# Side-chain swaps in a minibinder against L-2,4-diaminobutyric acid acetyltransferase

The starting design is a three-helix minibinder of 70 residues, modelled against the helices and loops of an L-2,4-diaminobutyric acid acetyltransferase from Planctomycetaceae.

Target sequence: MVSDHSFEPHVRRPCVDDASEMWRVVAESGVLDCNSPYLYLLLCRHFRETCLVAEHGNQIVGFVSGYRLPEAGNTLFVWQIGVSPSAQRRGVASRLLHHLVQQCRQSCLEFVEATVSPSNTASRRLFHSLARTLNVPLTETTGFEQKHFPVPSDANATPHEAEPLLRLGPLT

Starting binder: MESRQDRLAREIDKYEKNPRLDAASKARLQDAGDDLDAWSYLDPDQNEEARAVLEEGFALIEELRRALAQ

In silico complex, binder last:
Amino acid sequence: MVSDHSFEPHVRRPCVDDASEMWRVVAESGVLDCNSPYLYLLLCRHFRETCLVAEHGNQIVGFVSGYRLPEAGNTLFVWQIGVSPSAQRRGVASRLLHHLVQQCRQSCLEFVEATVSPSNTASRRLFHSLARTLNVPLTETTGFEQKHFPVPSDANATPHEAEPLLRLGPLT
Amino acid sequence: MESRQDRLAREIDKYEKNPRLDAASKARLQDAGDDLDAWSYLDPDQNEEARAVLEEGFALIEELRRALAQ
Repeated sequence: MVSDHSFEPHVRRPCVDDASEMWRVVAESGVLDCNSPYLYLLLCRHFRETCLVAEHGNQIVGFVSGYRLPEAGNTLFVWQIGVSPSAQRRGVASRLLHHLVQQCRQSCLEFVEATVSPSNTASRRLFHSLARTLNVPLTETTGFEQKHFPVPSDANATPHEAEPLLRLGPLT
Repeated sequence: MESRQDRLAREIDKYEKNPRLDAASKARLQDAGDDLDAWSYLDPDQNEEARAVLEEGFALIEELRRALAQ
């Protein structure tokens, strides 16, 4: 059951024209890994079935991106969830994630995975809430270790945190 | 007109910007905002955790309001 918000963005699949705004949402966050803008073009063209955007007033205010594991197609890997500062704390991230899982469940979805750094408490809370709402187990195992990330070329840059793997499921 | 979730979000945003609050208080506000983001999609009249997030968030705001009034 979903709450009645006065701020209700429209959730839809992305198209290529959305890519620059998705990139901008990430850039404005200051906390998400900022990818090449080209990545968002690829996401919007090739991964529309596992991505969603939230639109309010002709602007993209949030998005979720992911893909089904190529060799385990019943597993959805959630890559990024980004929400513009002006839209934060209004349940946009949770709405995007729930809609994505509901869409993907229409075709044999057993697990939802993400890697989430320990310091990213917002995302960790989000996945814990999803697991409790769906009444499914949530486990945490080794994901990507710090050594898997490149050593910073700038001696003053902070090394990338390890990213443990969160896994929800099995879904029923 | 304004939902409880929207009102709490606005109060959290307001208090996070207050320079008189210490780092511990701002960390509690951040946690409340993260919980609001994770749970406010769900109807608080139908979900105990969503309701608890609202109740705890407003209690925090009232606690901080009183502290700043001193």

Every structure and every effect on binding described here is a computed prediction, not a measurement.

The binder's first helix lies beside target Arg89, which forms salt bridges with binder Asp13 and Glu16. Its second helix runs from that same target loop, where binder Asp37 hydrogen-bonds to the backbone, across to target Arg125, which pairs with binder Asp31, Asp34 and Asp35. In the following loop, binder Tyr41 rests against target Val2, Ser94, Arg95, His98 and His99, and from the third helix binder Glu49 reaches target Arg132. Each mutant is compared with the reference, meaning the best design so far.

## Gln5Lys

According to the structural model, Gln5Lys leaves binding essentially unaffected. In the binder's first helix, Gln5 hydrogen-bonds to target Ser3 and lies against His5. Lysine instead bonds to the backbone of target Arg90, but brings its positive charge near target Arg95. Gains and losses plausibly cancel, and the starting design remains the reference.

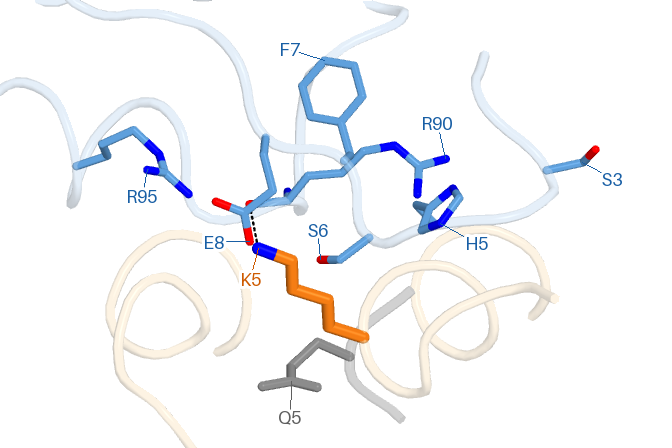
Gln5Lys, with the old side chain in gray, the new one in orange and target residues, including Ser3, His5, Arg90 and Arg95, in blue. Here and below, any dashes link polar atoms that lie close in one sampled model; the text follows the consensus of the predictions, so the two can differ.

## Ser40Gly/Tyr41Gln/Leu42Asn

Ser40Gly/Tyr41Gln/Leu42Asn is predicted to be affinity-neutral. In this binder loop, Gly40 gives up the serine's hydrogen bonds, and Gln41 covers less of the target than the aromatic ring, retaining Ser94 and His98. New hydrogen bonds, from binder Asn42 to target Thr133 and from the Gln41 backbone to target Ser94, may compensate. The mutant is not carried forward.

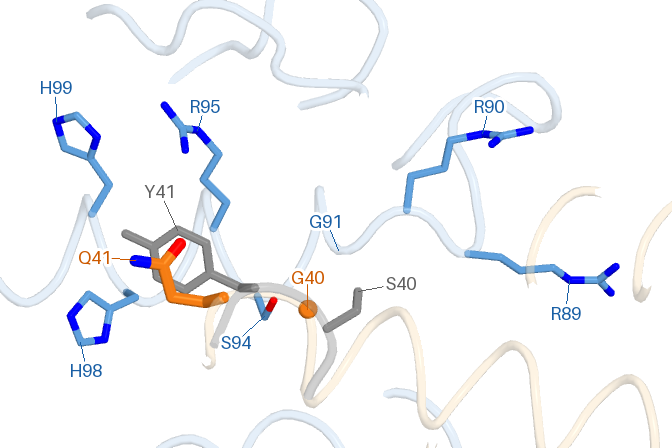
Tyr41Gln and Ser40Gly beside target Gly91, Ser94, Arg95, His98 and His99.

## Asp34Glu

With Asp34Glu on the binder, predicted affinity rises above that of the reference. This second-helix aspartate already hydrogen-bonds to target Thr121, touches Ala122 and forms a salt bridge with Arg125. Glutamate preserves all of this, adding packing against Thr121 and a hydrogen bond to the Ala122 backbone. The extra methylene probably lets the carboxylate reach the start of the target helix, where free backbone amides suit a negative charge. This mutant becomes the reference.

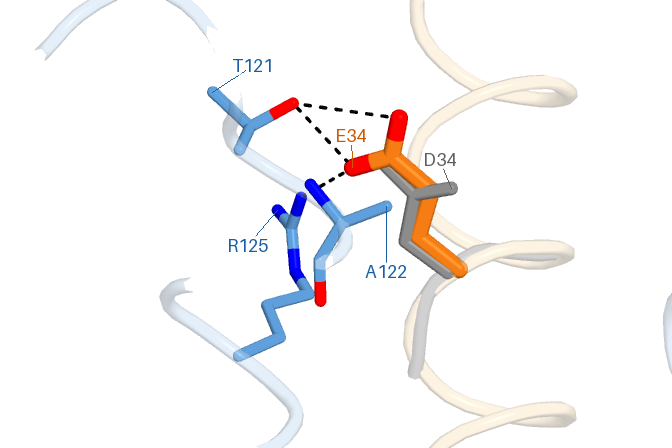
Asp34Glu with target Thr121, Ala122 and Arg125.

## Leu36Val

The model indicates that Leu36Val decreases binding. Both side chains lie against target Arg89 from the second helix, but the surrounding packing shifts: binder Ile12 leaves that arginine as Ala9 meets it, and binder Glu49 no longer rests on target Arg132. Valine is shorter and less suited to helices, which may contribute in this background. The reference keeps leucine.

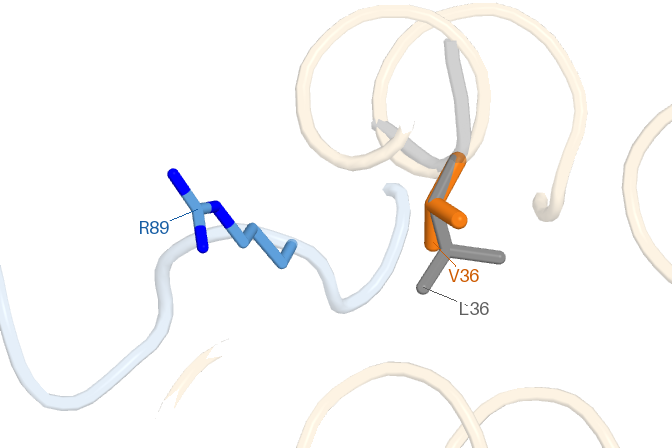
Leu36Val next to target Arg89.

## Glu16Gln/Glu34Trp/Tyr41Ile

Glu16Gln/Glu34Trp/Tyr41Ile is computed to be affinity-reducing. Binder Gln16 loses the salt bridge to target Arg89. Binder Trp34 still covers target Thr121, Ala122 and Arg125 but makes none of the glutamate's polar bonds, while binder Ile41 loses target Arg95 and His99. Any of these losses could be responsible, and the mutant is discarded.

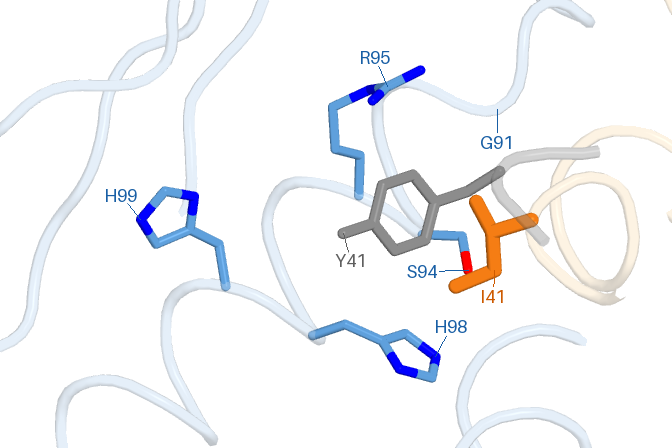
Tyr41Ile among target Ser94, Arg95, His98 and His99.

## Ser40Gly

With Ser40Gly alone, modelled affinity roughly matches the reference. Removing the hydroxyl removes a hydrogen bond to the backbone of target Gly91, and binder Asp37 loses its bond to that residue too. These bonds seem either to contribute little here or to be offset by glycine's conformational freedom. The reference is unchanged.

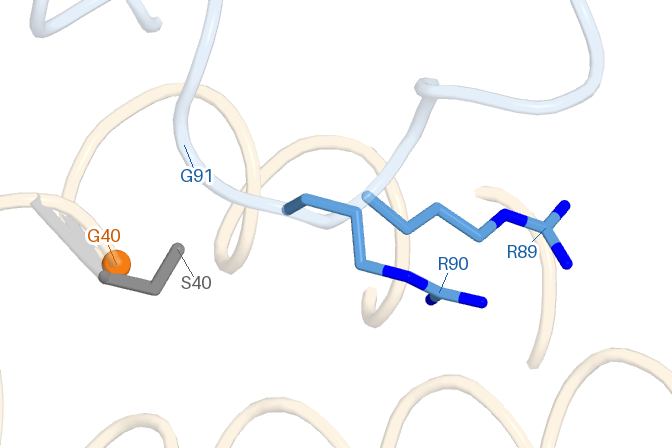
Ser40Gly beside target Arg89, Arg90 and Gly91.

## Asp31Gln/Asp37Lys/Leu42Lys

According to the model, Asp31Gln/Asp37Lys/Leu42Lys greatly decreases binding. The mutant cannot be placed reliably on the target, so only the old contacts offer clues. Binder Asp31 pairs with target Arg125, binder Asp37 bonds to the backbone of target Arg89, Arg90 and Gly91, and binder Leu42 touches target Thr133. Removing two acids and adding two lysines probably suits this arginine-rich surface poorly, although no single swap can be blamed. None is kept.

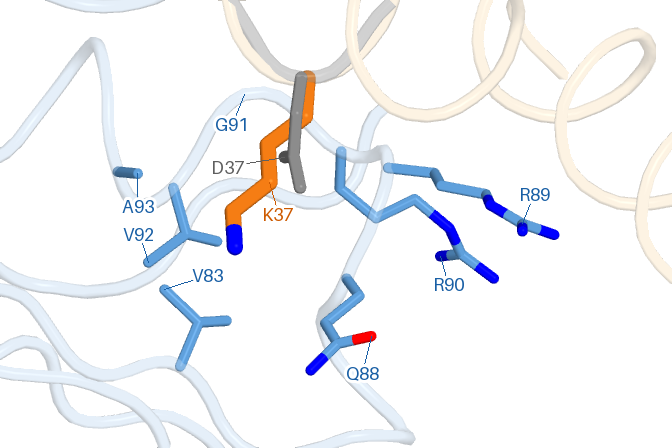
Asp37Lys, laid onto the earlier design's pose, near target Arg89, Arg90 and Gly91.

## Gln5Lys in the Glu34 background

The prediction for Gln5Lys in this background is affinity-neutral. Binder Gln5 has no stable target partner in the present reference, and lysine again sits near the like charge of target Arg95. Elsewhere, binder Asp6 gains a hydrogen bond to the backbone of target Phe7, and binder Ala9 settles against target Arg89 and Arg90, perhaps balancing the repulsion. The reference stands.

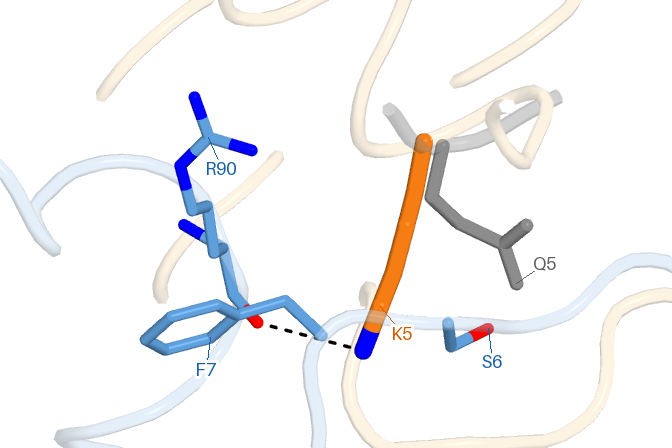
Gln5Lys with target Ser6, Phe7 and Arg90.

## Asp6Glu/Asp13Gln/Glu34Phe

With Asp6Glu/Asp13Gln/Glu34Phe, predicted affinity falls far below the reference. Binder Glu6 preserves a salt bridge to target Arg90 and adds a hydrogen bond to target Ser6, but binder Gln13 loses the bridge to target Arg89. Binder Phe34 merely lies against target Thr121 and Ala122, without hydrogen bonds or the pairing with Arg125. The loss of two carboxylates is a likely cause, though their shares cannot be separated. The mutant is dropped.

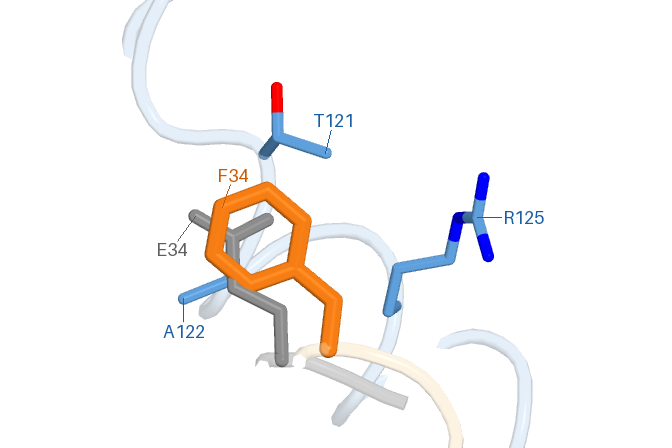
Glu34Phe with target Thr121, Ala122 and Arg125.

## Gln5Lys/Ala9Gly/Leu36Val

In the structural model, Gln5Lys/Ala9Gly/Leu36Val increases binding. Binder Lys5 now hydrogen-bonds to the backbone of target Phe7 and Arg90, as an amine can with carbonyl oxygens. Binder Gly9, like the alanine, only grazes target Arg89 and Arg90, and binder Val36 stays against Arg89. The binder's N-terminus gains contacts with target His5, Ser6 and Phe7, although binder Asp6 and Asp13 lose their salt bridges.

Individually, Gln5Lys is predicted to be neutral and Leu36Val harmful, while Ala9Gly is untested. The smaller residue at position 9 may let the first helix settle differently, but the gain can only be assigned to the combination. All three swaps enter the reference.

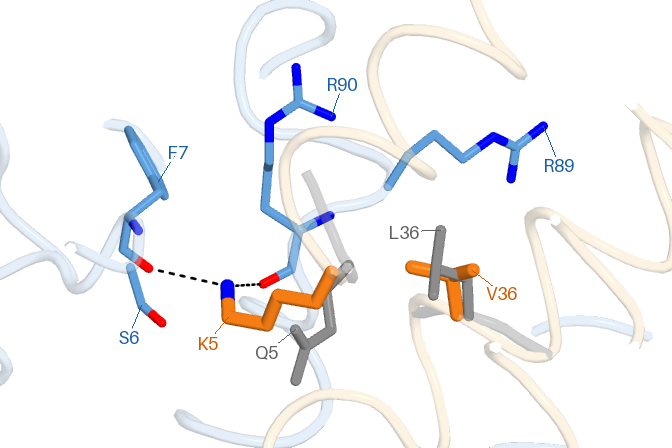
Leu36Val and Gln5Lys with target Ser6, Phe7, Arg89 and Arg90.

## Glu49Leu

Glu49Leu is predicted to be strongly affinity-reducing. Glutamate in the binder's third helix forms a salt bridge with target Arg132, whereas leucine can only lean against it. Binder Asp37 also trades a salt bridge with target Arg89 for a bond to the Gly91 backbone. Nonpolar contact appears to be a poor substitute for the charge pair at Arg132, and Glu49 is retained.

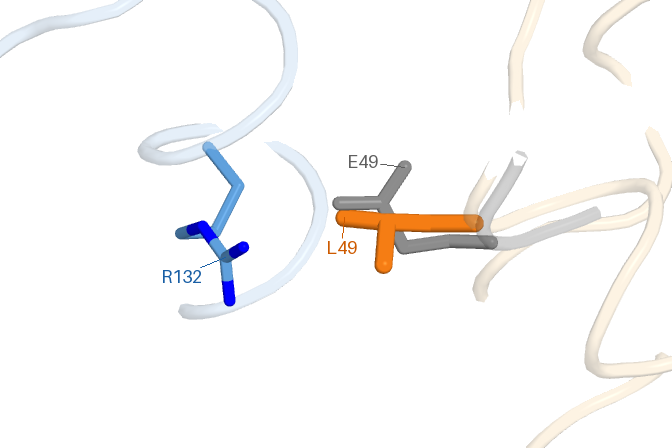
Glu49Leu opposite target Arg132.

## Gly33Tyr

With Gly33Tyr on the binder, computed affinity drops sharply relative to the reference. This second-helix glycine scarcely reaches target Arg89, and tyrosine packs against it. However, binder Met1, Ser3 and Lys5 lose their respective contacts with target His5, Ser6 and Phe7. The ring may shift the binder away from the target's N-terminal segment, at a cost that the restored salt bridge of binder Asp13 does not repay. Glycine stays.

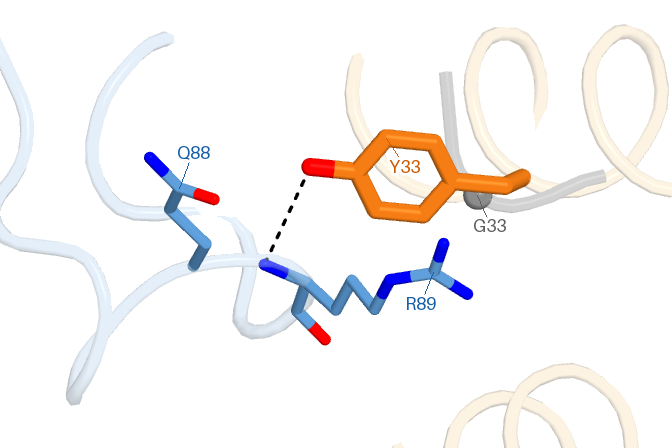
Gly33Tyr beside target Gln88 and Arg89.

## Asp35Gln

According to the model, Asp35Gln leaves binding about the same. The salt bridge from this second-helix position to target Arg125 gives way to simple packing. Binder Asp31 and Glu34 still offer that arginine negative charge, which may make a third acid dispensable. The swap is not adopted.

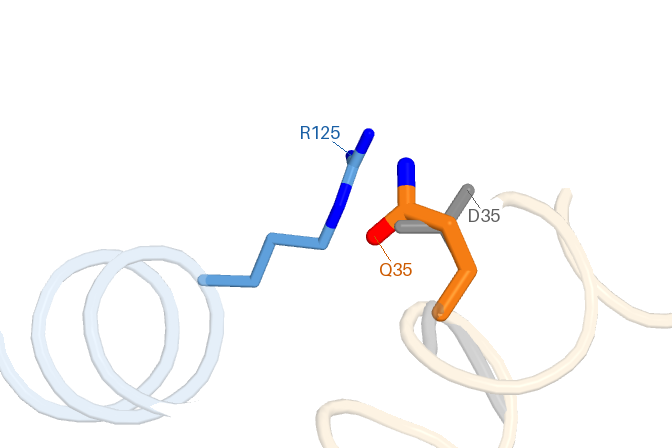
Asp35Gln next to target Arg125.

## Ser3His/Ser40Gln/Glu49Asp

Ser3His/Ser40Gln/Glu49Asp is modelled as strongly affinity-reducing. Binder His3 loses the serine's contact with target Ser6, and nearby hydrogen bonds to target His5 and Phe7 disappear. Binder Gln40 makes only glancing contact, while binder Asp49 keeps the salt bridge to target Arg132. The loosened N-terminus may be responsible, but bulk at position 40 or the shorter acid could also matter. The reference is retained.

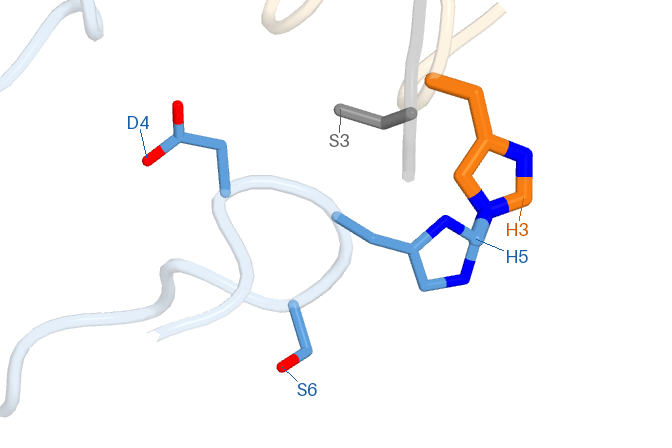
Ser3His near target Asp4, His5 and Ser6.

## Asp31Arg/Glu34Met/Ala38Leu

For Asp31Arg/Glu34Met/Ala38Leu, expected affinity is far lower than for the reference. No trustworthy arrangement of the complex emerges. In the reference, binder Asp31 and Glu34 both pair with target Arg125, and binder Ala38 nestles against target Arg125 and Leu126 while its backbone bonds to Ser94 and Ser129. Charge repulsion, lost polar bonds and crowding at the alanine site are all plausible causes. None of the swaps is carried forward.

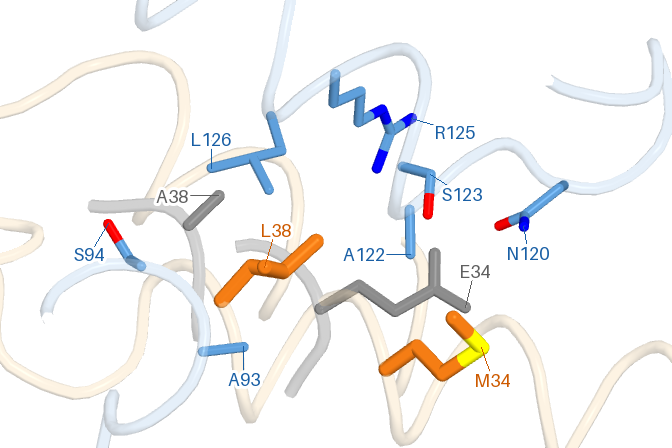
Ala38Leu and Glu34Met with target Ser94, Ala122, Arg125 and Leu126.

## Ser40Asp

The model predicts that Ser40Asp greatly decreases binding. Binder Ser40 only brushes target Arg90 and Gly91, whereas aspartate lies against target Arg95 and bonds through its backbone to Ser94. Although the first helix gains contacts, binder Met1 loses its bond to target His5, binder Asp37 its salt bridge to target Arg89, and binder Tyr41 its packing on target Ser94. This mixed exchange does not readily explain so large a drop. The swap is rejected.

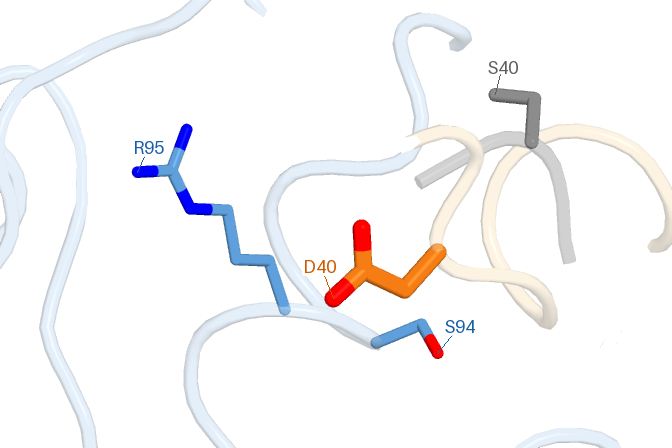
Ser40Asp, with the old binder laid onto the new pose, beside target Ser94 and Arg95.

## Ser40Gly in the Lys5/Gly9/Val36 background

Here Ser40Gly is predicted to be affinity-enhancing. Glycine, like serine, hardly meets the target, and the changes lie elsewhere. Binder Lys5 packs against target Arg90, and binder Ile12 and Asp13 regain target Arg89, while binder Asp37 loses its salt bridge to that arginine and binder Ala38 its bond to target Ser94. A more pliable loop may help the altered first helix settle, which would fit the swap's earlier neutrality. However, Ser40Asp shows the same first-helix gains, so these alone cannot explain the result. The swap is kept.

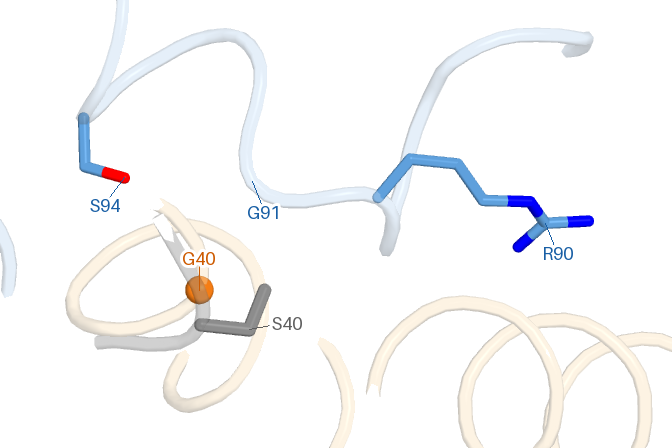
Ser40Gly with target Arg90, Gly91 and Ser94.

## Gln5Lys/Ala9Gly/Asp34Glu/Leu36Val/Ser40Gly

The best design overall carries these five swaps. Its interface is modelled with confidence, and it is predicted to bind far better than the starting design.

Final binder: MESRKDRLGREIDKYEKNPRLDAASKARLQDAGEDVDAWGYLDPDQNEEARAVLEEGFALIEELRRALAQ

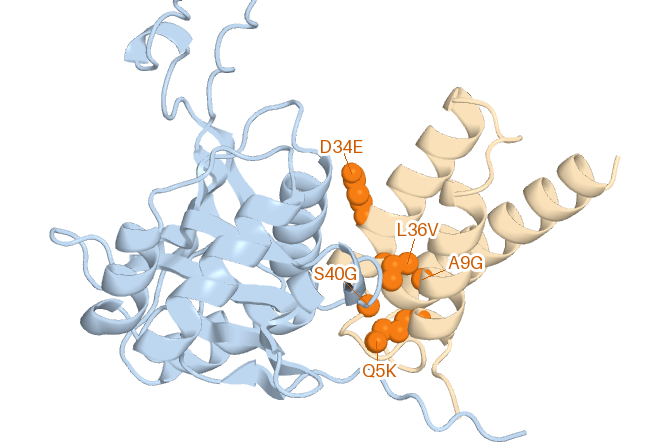
The whole final complex, with the target in pale blue, the binder in pale orange and the side chains that differ from the start as orange spheres.

The predictions favor a binder that meets this target's arginines with acids. Binder Asp13 and Glu16 face target Arg89, supported by packing from binder Ile12 and Val36 and a hydrogen bond from Gln30. Binder Asp31 and Glu34 hold target Arg125, and binder Glu49 pairs with target Arg132. Single swaps support glutamate over aspartate at position 34 and over leucine at 49, whereas position 35 tolerates a neutral amide. Binder Asp37 bonds along the target backbone from Arg89 to Gly91, and binder Tyr41 covers target Ser94, Arg95, His98 and His99, although neither is tested alone.

Small side chains are favored at binder positions 33 and 40, and possibly 38. Binder Lys5, Gly9 and Val36 are favored as a set, and Gly40 improves predicted binding only in their presence. The predictions argue against a bulky ring at position 33, aspartate at 40, and combinations that strip several interface acids or replace them with positive charge.